The starting design is a nanobody that sits against an Fe-S-oxidoreductase from Bacteroidota, using all three binding loops (CDRs) and a little framework.

Target: MDLYADWQKNAKSKYKENQTFLKRLKKVKKGKQIDQIVNNADEDAFDKFDCLTCANCCKTISPVVTATDVKRIAKHFRMKETEVISEYMRVDSDGDYVMNRQPCPFLGADNYCSIYEARPKACREYPLTQNQGFNQRPALHARNTLTCPVVFHVVKELKDKL

Starting nanobody: EVQLQASGGGLVQAGGSLRLSCAASRSSSSIRYWGWYRQAPGKQRELVASIFRSGYTRYPDSVKGRFAISRDNAENTVYLQMNSLKPEDTAVYYCNTDYRHSKEFWGQGTQVTVSS

Predicted starting complex, target first:
């Protein structure tokens, strides 16, 4: 079963199991070993799965947009920063700028980001599987199993190897 | 870690052609995106071509129809064919890559000079 199909079928039904596993994993003092398994699984998944054609994160997530991101996007469009904010963003309950709609206003009909080269830092780093200390972020990775087939796969590989 | 080596720049007369290349130290199957950028003195760096893992390409209007990006997965190399060159194309050209989803790598630039 391919990575996308497995995720579609099983991610929701496995959520509580995965959440419990990830909470337990936070207490394990093998963080470097865990990161090695995660990095290998992540690399394998992205070699087999073109996440740029999936676009589920662009369809379902409102990423945080930093002041530096606004500057880069403004340069890309040759617009004022205030115009970028008013056209594309809103303030969320935490006081952060986020995209003002879902699907993301920059998601093209071809599933490619129309501002790929200027995209926010959050989009560049999503889903954060390669950041050191994977097991220190259980809530984040649990939520991301529901939005990203790669995260679901990485968690599945961890369960198999630990 | 990806190391990028850009080459192929030089001096050419207006109307001429150059082919730039950028080789990566690691397998191109892990690279999601290649970009060619240029920066003229006193100006902001700008994108001139991009190619995604799927083969999808993008060009700004200033170079569309004159520049073509291509890749060779076996050699871990991306190419920029530049035709009908104009003096305004004079710049240092840089390649970059998006290695998987998380890391952006840049090569050293190669100078392209187009004389009138």

Numbering is sequential along each chain. CDR1 and CDR2 meet target Asp47, Leu52 and the stretch from Asp110 to Glu117, while CDR3 spans target Glu43, Phe46, Arg119 and Arg124. All structures and binding effects here are computed, with none tested by experiment.

Each round edits the parent, the best design so far.

## Round 1

Q: CDR2's Tyr56 hydrogen-bonds to target Asp110 and rests on Tyr112; CDR3's Ser102 grazes target Arg124 and Gln130. Is Tyr56Asp with Ser102Glu enhancing, neutral or detrimental?

A: Strongly detrimental in prediction. No reliable pose emerges, though repulsion from target Asp110 may contribute.

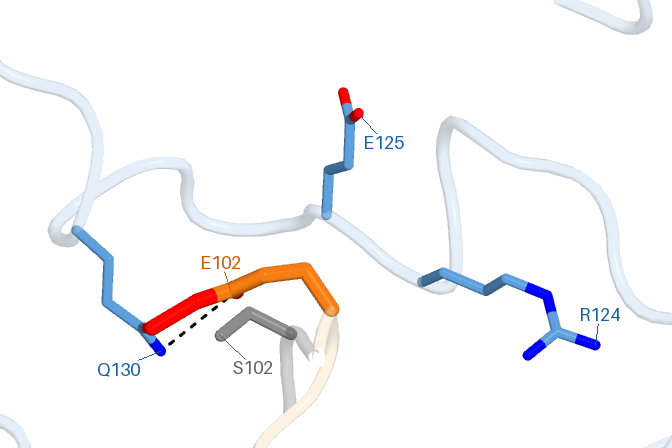
Ser102Glu beside target Arg124, Glu125 and Gln130, with the old side chain gray, the new orange and the target blue. Only one of the repeated predictions is pictured each time, with dashes for its possible hydrogen bonds; only those that persist from model to model count as bonds in the text.

## Round 2

Q: CDR1's Tyr33 lies against target Tyr116 and hydrogen-bonds to Glu117. Does Tyr33Pro, with Tyr56Arg beside target Asp110, tighten or loosen binding?

A: Predicted binding is far looser, with no dependable pose. Proline removes the aromatic ring and may distort the loop.

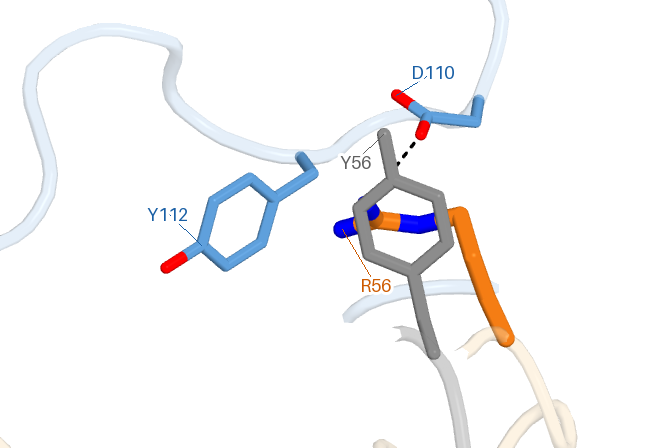
Tyr56Arg beside target Asp110 and Tyr112.

## Round 3

Q: CDR1's Ser29 brushes target Asp47. Does Ser29Asp improve recognition?

A: No, predicted recognition is about the same, and the parent stays. The aspartate only skims target Phe46 and Asp47, probably too peripheral to matter.

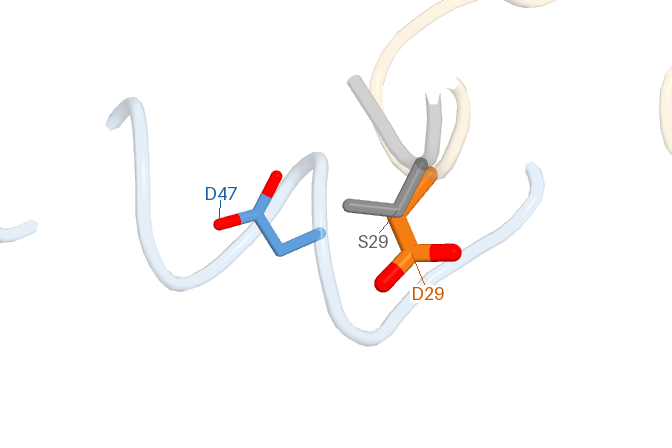
Ser29Asp beside target Asp47.

## Round 4

Q: CDR3's Asp98 hydrogen-bonds to target Tyr116 and salt-bridges Arg119. How would you classify Asp98Glu with Tyr33Gly, which faces target Tyr116 and Glu117?

A: Highly detrimental, as modeled. No convincing pose forms, possibly because glycine leaves a gap where the ring was.

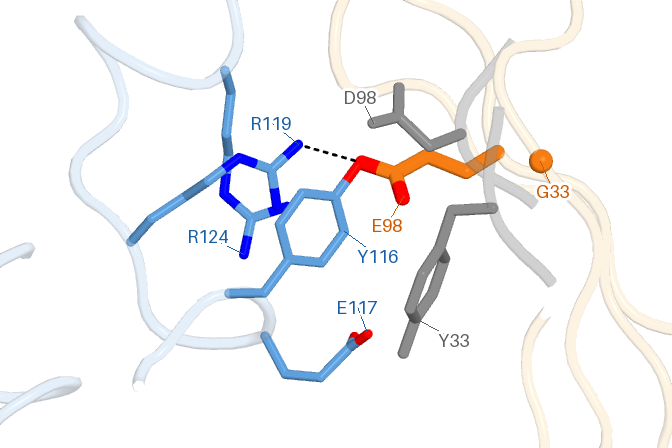
Asp98Glu and Tyr33Gly among target Tyr116, Glu117, Arg119 and Arg124.

## Round 5

Q: Binder Ser29 borders target Asp47, and binder Tyr56 meets target Asp110 and Tyr112. Is binding tighter or looser with Ser29Asp and Tyr56His?

A: Tighter in prediction, and both edits carry forward. The aspartate presses against target Asp47; histidine keeps tyrosine's contacts and adds packing against Asp110. Since Ser29Asp alone is neutral, the smaller ring's fit probably explains the gain.

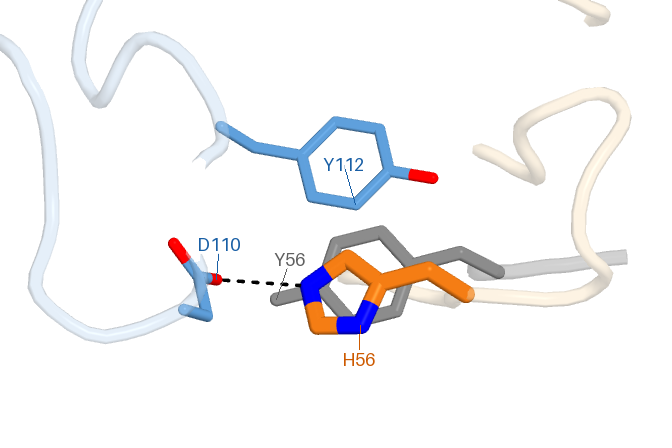
Tyr56His beside target Asp110 and Tyr112.

## Round 6

Q: Binder Ser102 now rests on target Arg124 and hydrogen-bonds to its backbone. Does Ser102Gly improve recognition?

A: Yes, predicted recognition improves, and this becomes the parent. Glycine makes a backbone-to-backbone hydrogen bond with Arg124, perhaps because its small size and flexibility let the chains approach.

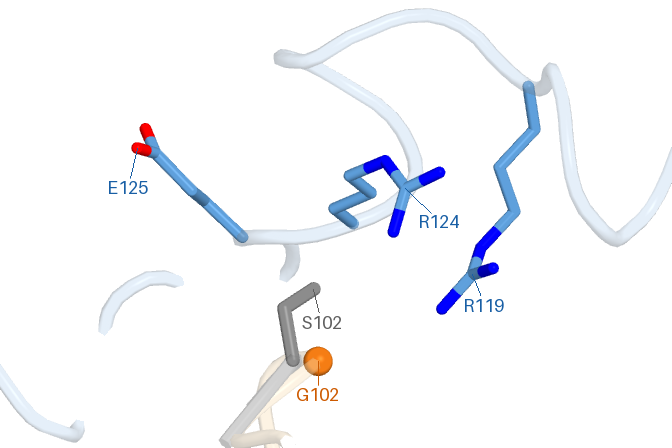
Ser102Gly beside target Arg119, Arg124 and Glu125.

## Round 7

Q: CDR2's Ser54 hydrogen-bonds to target Tyr112, and binder Gly102 to target Arg124. Is Ser54Gly with Gly102Ala enhancing, neutral or detrimental?

A: Strongly detrimental to predicted affinity. Alanine still contacts Arg124, but both hydrogen bonds disappear, and either loss could be responsible.

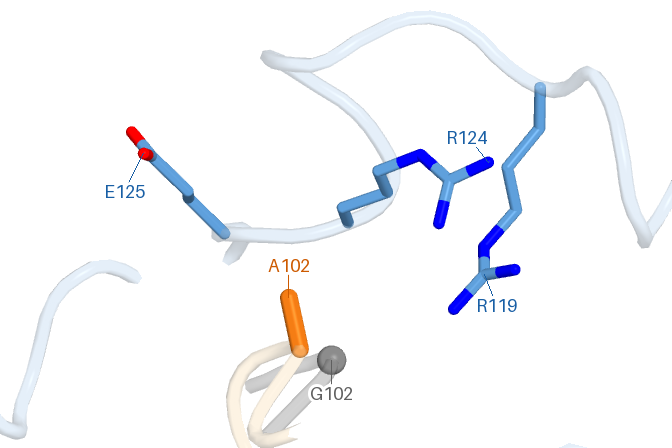
Gly102Ala beside target Arg119, Arg124 and Glu125.

## Round 8

Q: CDR2's Phe52 nestles among target Leu52, Tyr112 and Tyr116, while binder Ser54 bonds to that Tyr112. Do Phe52Tyr and Ser54Asn tighten or loosen binding?

A: Modeled binding is much looser. The ring loses target Leu52, which asparagine now touches instead of bonding to Tyr112. This hydrophobic patch may have little room for extra polar bulk.

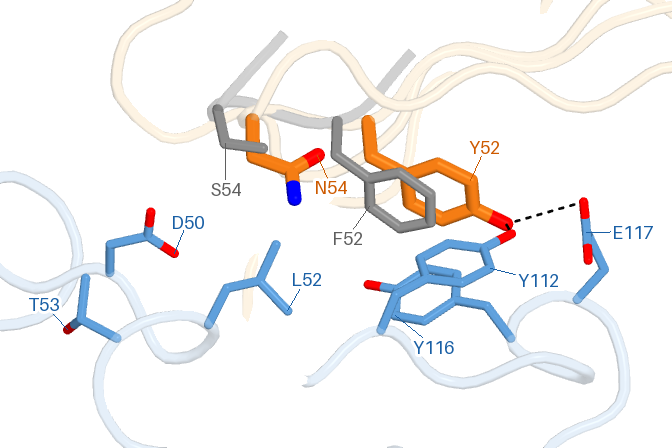
Phe52Tyr and Ser54Asn among target Leu52, Tyr112 and Tyr116.

## Round 9

Q: CDR2's Arg53 hydrogen-bonds to the target backbone at Phe46 and Asp47; CDR3's Arg100 bonds to target Asn39 and salt-bridges Asp42 and Glu43. Do Arg53His and Arg100Lys improve recognition?

A: No, predicted recognition worsens sharply. Of those polar links, only the Asp42 bridge survives. Arginine's reach and multiple hydrogen-bond donors probably suit this acidic helix.

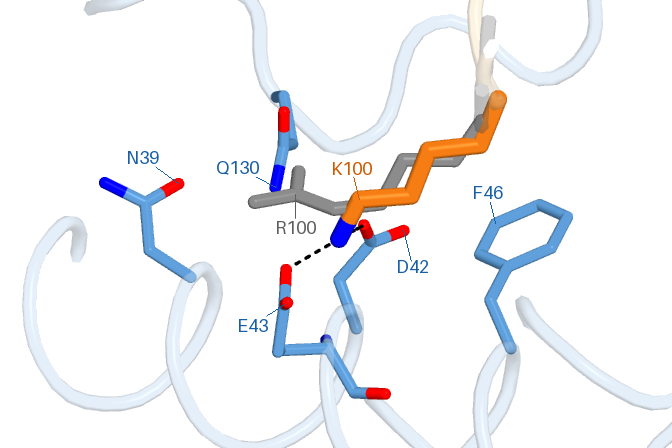
Arg100Lys beside target Asn39, Asp42, Glu43 and Phe46.

## Round 10

Q: Binder Ser54 and His56 hydrogen-bond to target Tyr112 and Asp110, respectively. How would you classify Ser54Gly with His56Tyr?

A: Detrimental in prediction. Glycine gives up the Tyr112 bond, while tyrosine keeps the Asp110 bond but packs less there. Both changes may contribute.

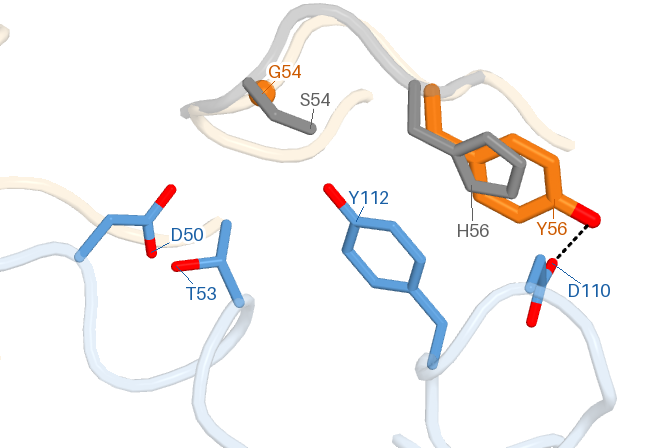
His56Tyr and Ser54Gly near target Asp50, Thr53, Asp110 and Tyr112.

## Round 11

Q: Binder Tyr33 and Asp98 together engage target Tyr116, Glu117 and Arg119. Is binding tighter or looser with Tyr33His and Asp98Ser?

A: Far looser, as computed, with no trustworthy pose. A smaller ring and a missing charge plausibly weaken the hold around Tyr116.

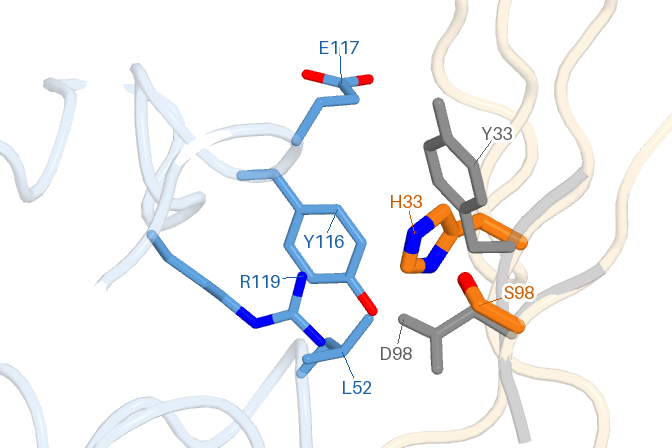
Tyr33His and Asp98Ser, laid onto the parent's pose, near target Tyr116, Glu117 and Arg119.

## Round 12

Q: CDR1's Arg32 lies on target Cys51 and Leu52, near the like-charged Arg119; CDR3's Glu104 grazes target Arg124. Do Arg32Gln and Glu104Ala improve recognition?

A: No, predicted recognition is essentially unaffected, and the parent stays. Glutamine makes only glancing contacts and alanine no steady ones. Reduced repulsion may offset the lost packing.

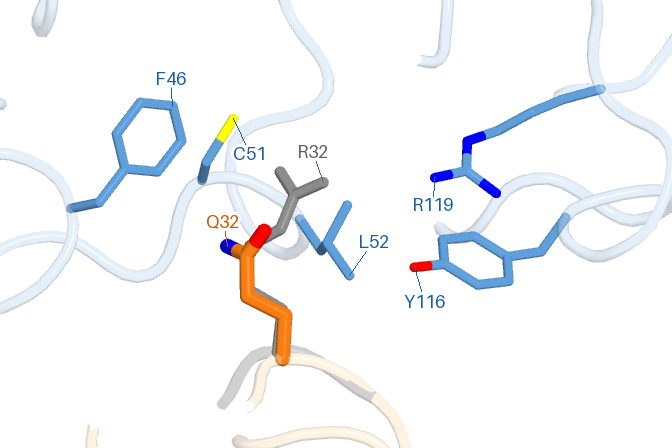
Arg32Gln near target Phe46, Cys51, Leu52 and Arg119.

## Round 13

Q: Binder His56 bonds to target Asp110 and leans on Tyr112. Is His56Gly enhancing, neutral or detrimental?

A: Detrimental to modeled affinity. Glycine holds neither partner, suggesting that a side chain is useful here.

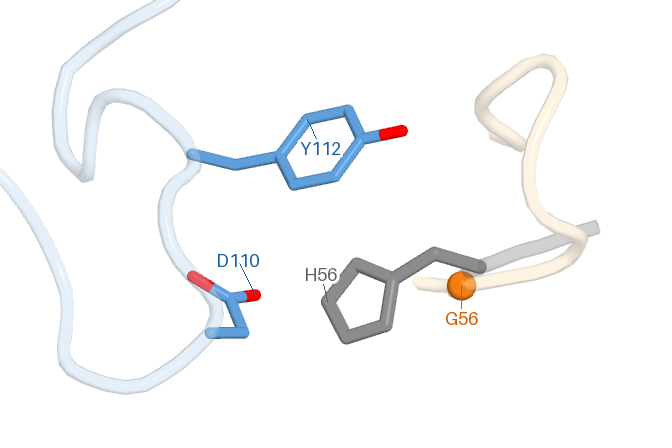
His56Gly beside target Asp110 and Tyr112.

## Round 14

Q: CDR3's His101 hydrogen-bonds to target Asp42, Thr129 and Gln130 and touches Phe46 and Pro127. Does His101Arg tighten or loosen binding?

A: Predicted binding is much looser. Arginine still touches Phe46 and Pro127 but trades those bonds for one to the backbone of target Tyr126. It is probably too long to reproduce histidine's network.

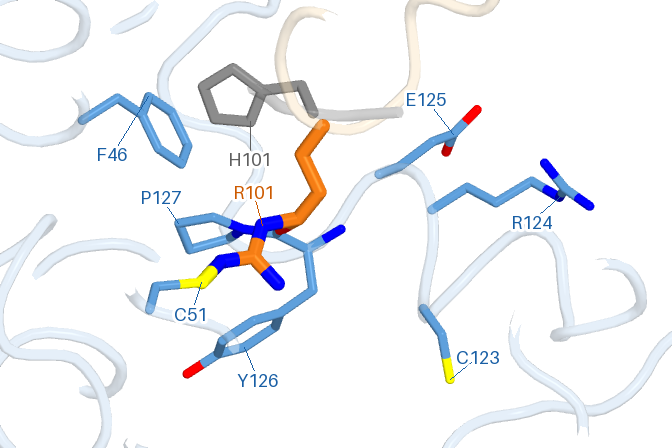
His101Arg near target Phe46, Tyr126 and Pro127.

## Round 15

Q: CDR2's Arg58 salt-bridges target Asp110 and bonds to the Cys113 backbone; binder Ser54 bonds to target Tyr112. Do Ser54Ala and Arg58Asn improve recognition?

A: No, predicted recognition worsens. All these bonds vanish, presumably because alanine lacks a hydroxyl and asparagine lacks reach and charge.

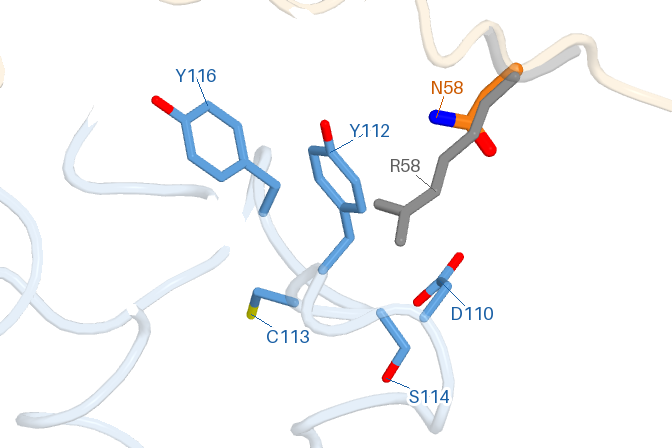
Arg58Asn near target Asp110, Tyr112 and Cys113.

## Round 16

Q: Binder Tyr33 and Phe52 both press on target Tyr116. How would you classify Tyr33Leu with Phe52Leu?

A: Severely detrimental in prediction, leaving no reliable pose. Hydrophobicity alone may not replace flat rings here.

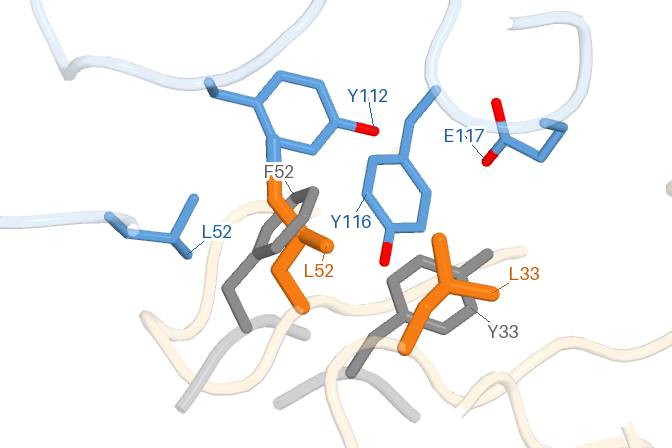
Phe52Leu and Tyr33Leu among target Leu52, Tyr112, Tyr116 and Glu117.

## Round 17

Q: Binder His56 meets target Asp110 and Tyr112; binder Asp98 engages target Tyr116 and Arg119. Is binding tighter or looser with His56Leu and Asp98Glu?

A: Tighter, as modeled, and both edits carry forward. Leucine keeps only the Tyr112 contact, while the longer glutamate retains its partners and adds a salt bridge to target Arg124. That bridge may explain the gain, though neither edit is tested alone. The result also points to Tyr33Gly as the likelier problem in round 4.

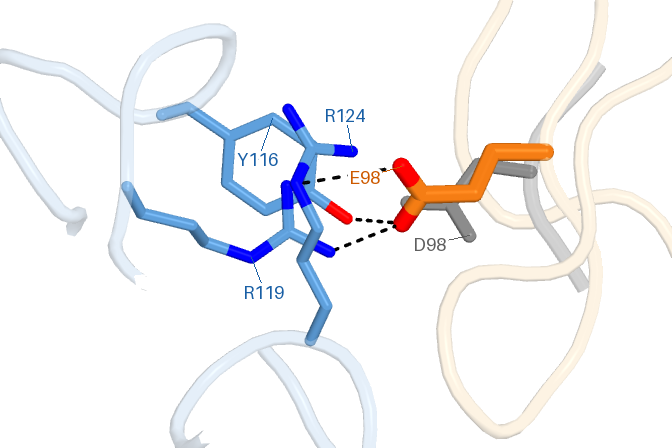
Asp98Glu beside target Tyr116, Arg119 and Arg124.

## Round 18

Q: Binder Phe52 and Leu56 both rest on target Tyr112. Do Phe52Pro and Leu56Ala improve recognition?

A: No, predicted recognition is far worse, with no credible pose. Both edits remove hydrophobic surface, and proline may also bend CDR2.

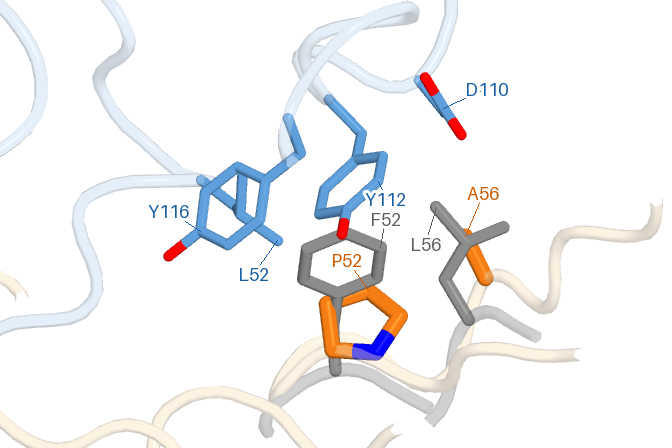
Phe52Pro and Leu56Ala near target Leu52, Asp110, Tyr112 and Tyr116.

## What this target wants

The best design comes from round 17 and is predicted to bind far better than the start. It carries Ser29Asp, Tyr56Leu, Asp98Glu and Ser102Gly.

Final nanobody: EVQLQASGGGLVQAGGSLRLSCAASRSSDSIRYWGWYRQAPGKQRELVASIFRSGLTRYPDSVKGRFAISRDNAENTVYLQMNSLKPEDTAVYYCNTEYRHGKEFWGQGTQVTVSS

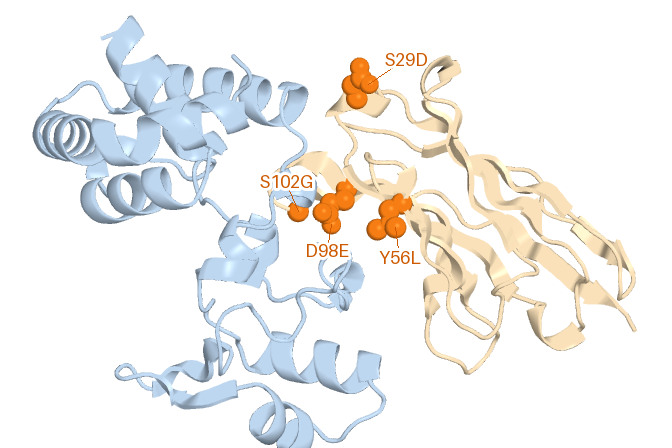
The final complex, with the target pale blue, the binder pale orange and side chains differing from the start as orange spheres.

The predictions favor an aromatic core of binder Tyr33 and Phe52 around target Tyr116. Around it, they favor binder Ser54 bonding to target Tyr112 and binder arginines at 53, 58 and 100 reaching acidic groups and backbone. These preferences come from paired edits, so individual contributions remain uncertain.

Single edits support histidine at binder position 101 for its hydrogen-bond network, and glycine at 102 against the target backbone. Binder position 56 appears to suit a medium-sized side chain against target Tyr112: histidine, or leucine when paired with a glutamate at 98 that reaches target Arg119 and Arg124. Binder positions 29, 32 and 104 seem more tolerant.

The models argue against shrinking the aromatic core, adding polar bulk beside target Leu52, shortening the three bonding arginines, removing the side chain at binder position 56, or putting arginine at 101.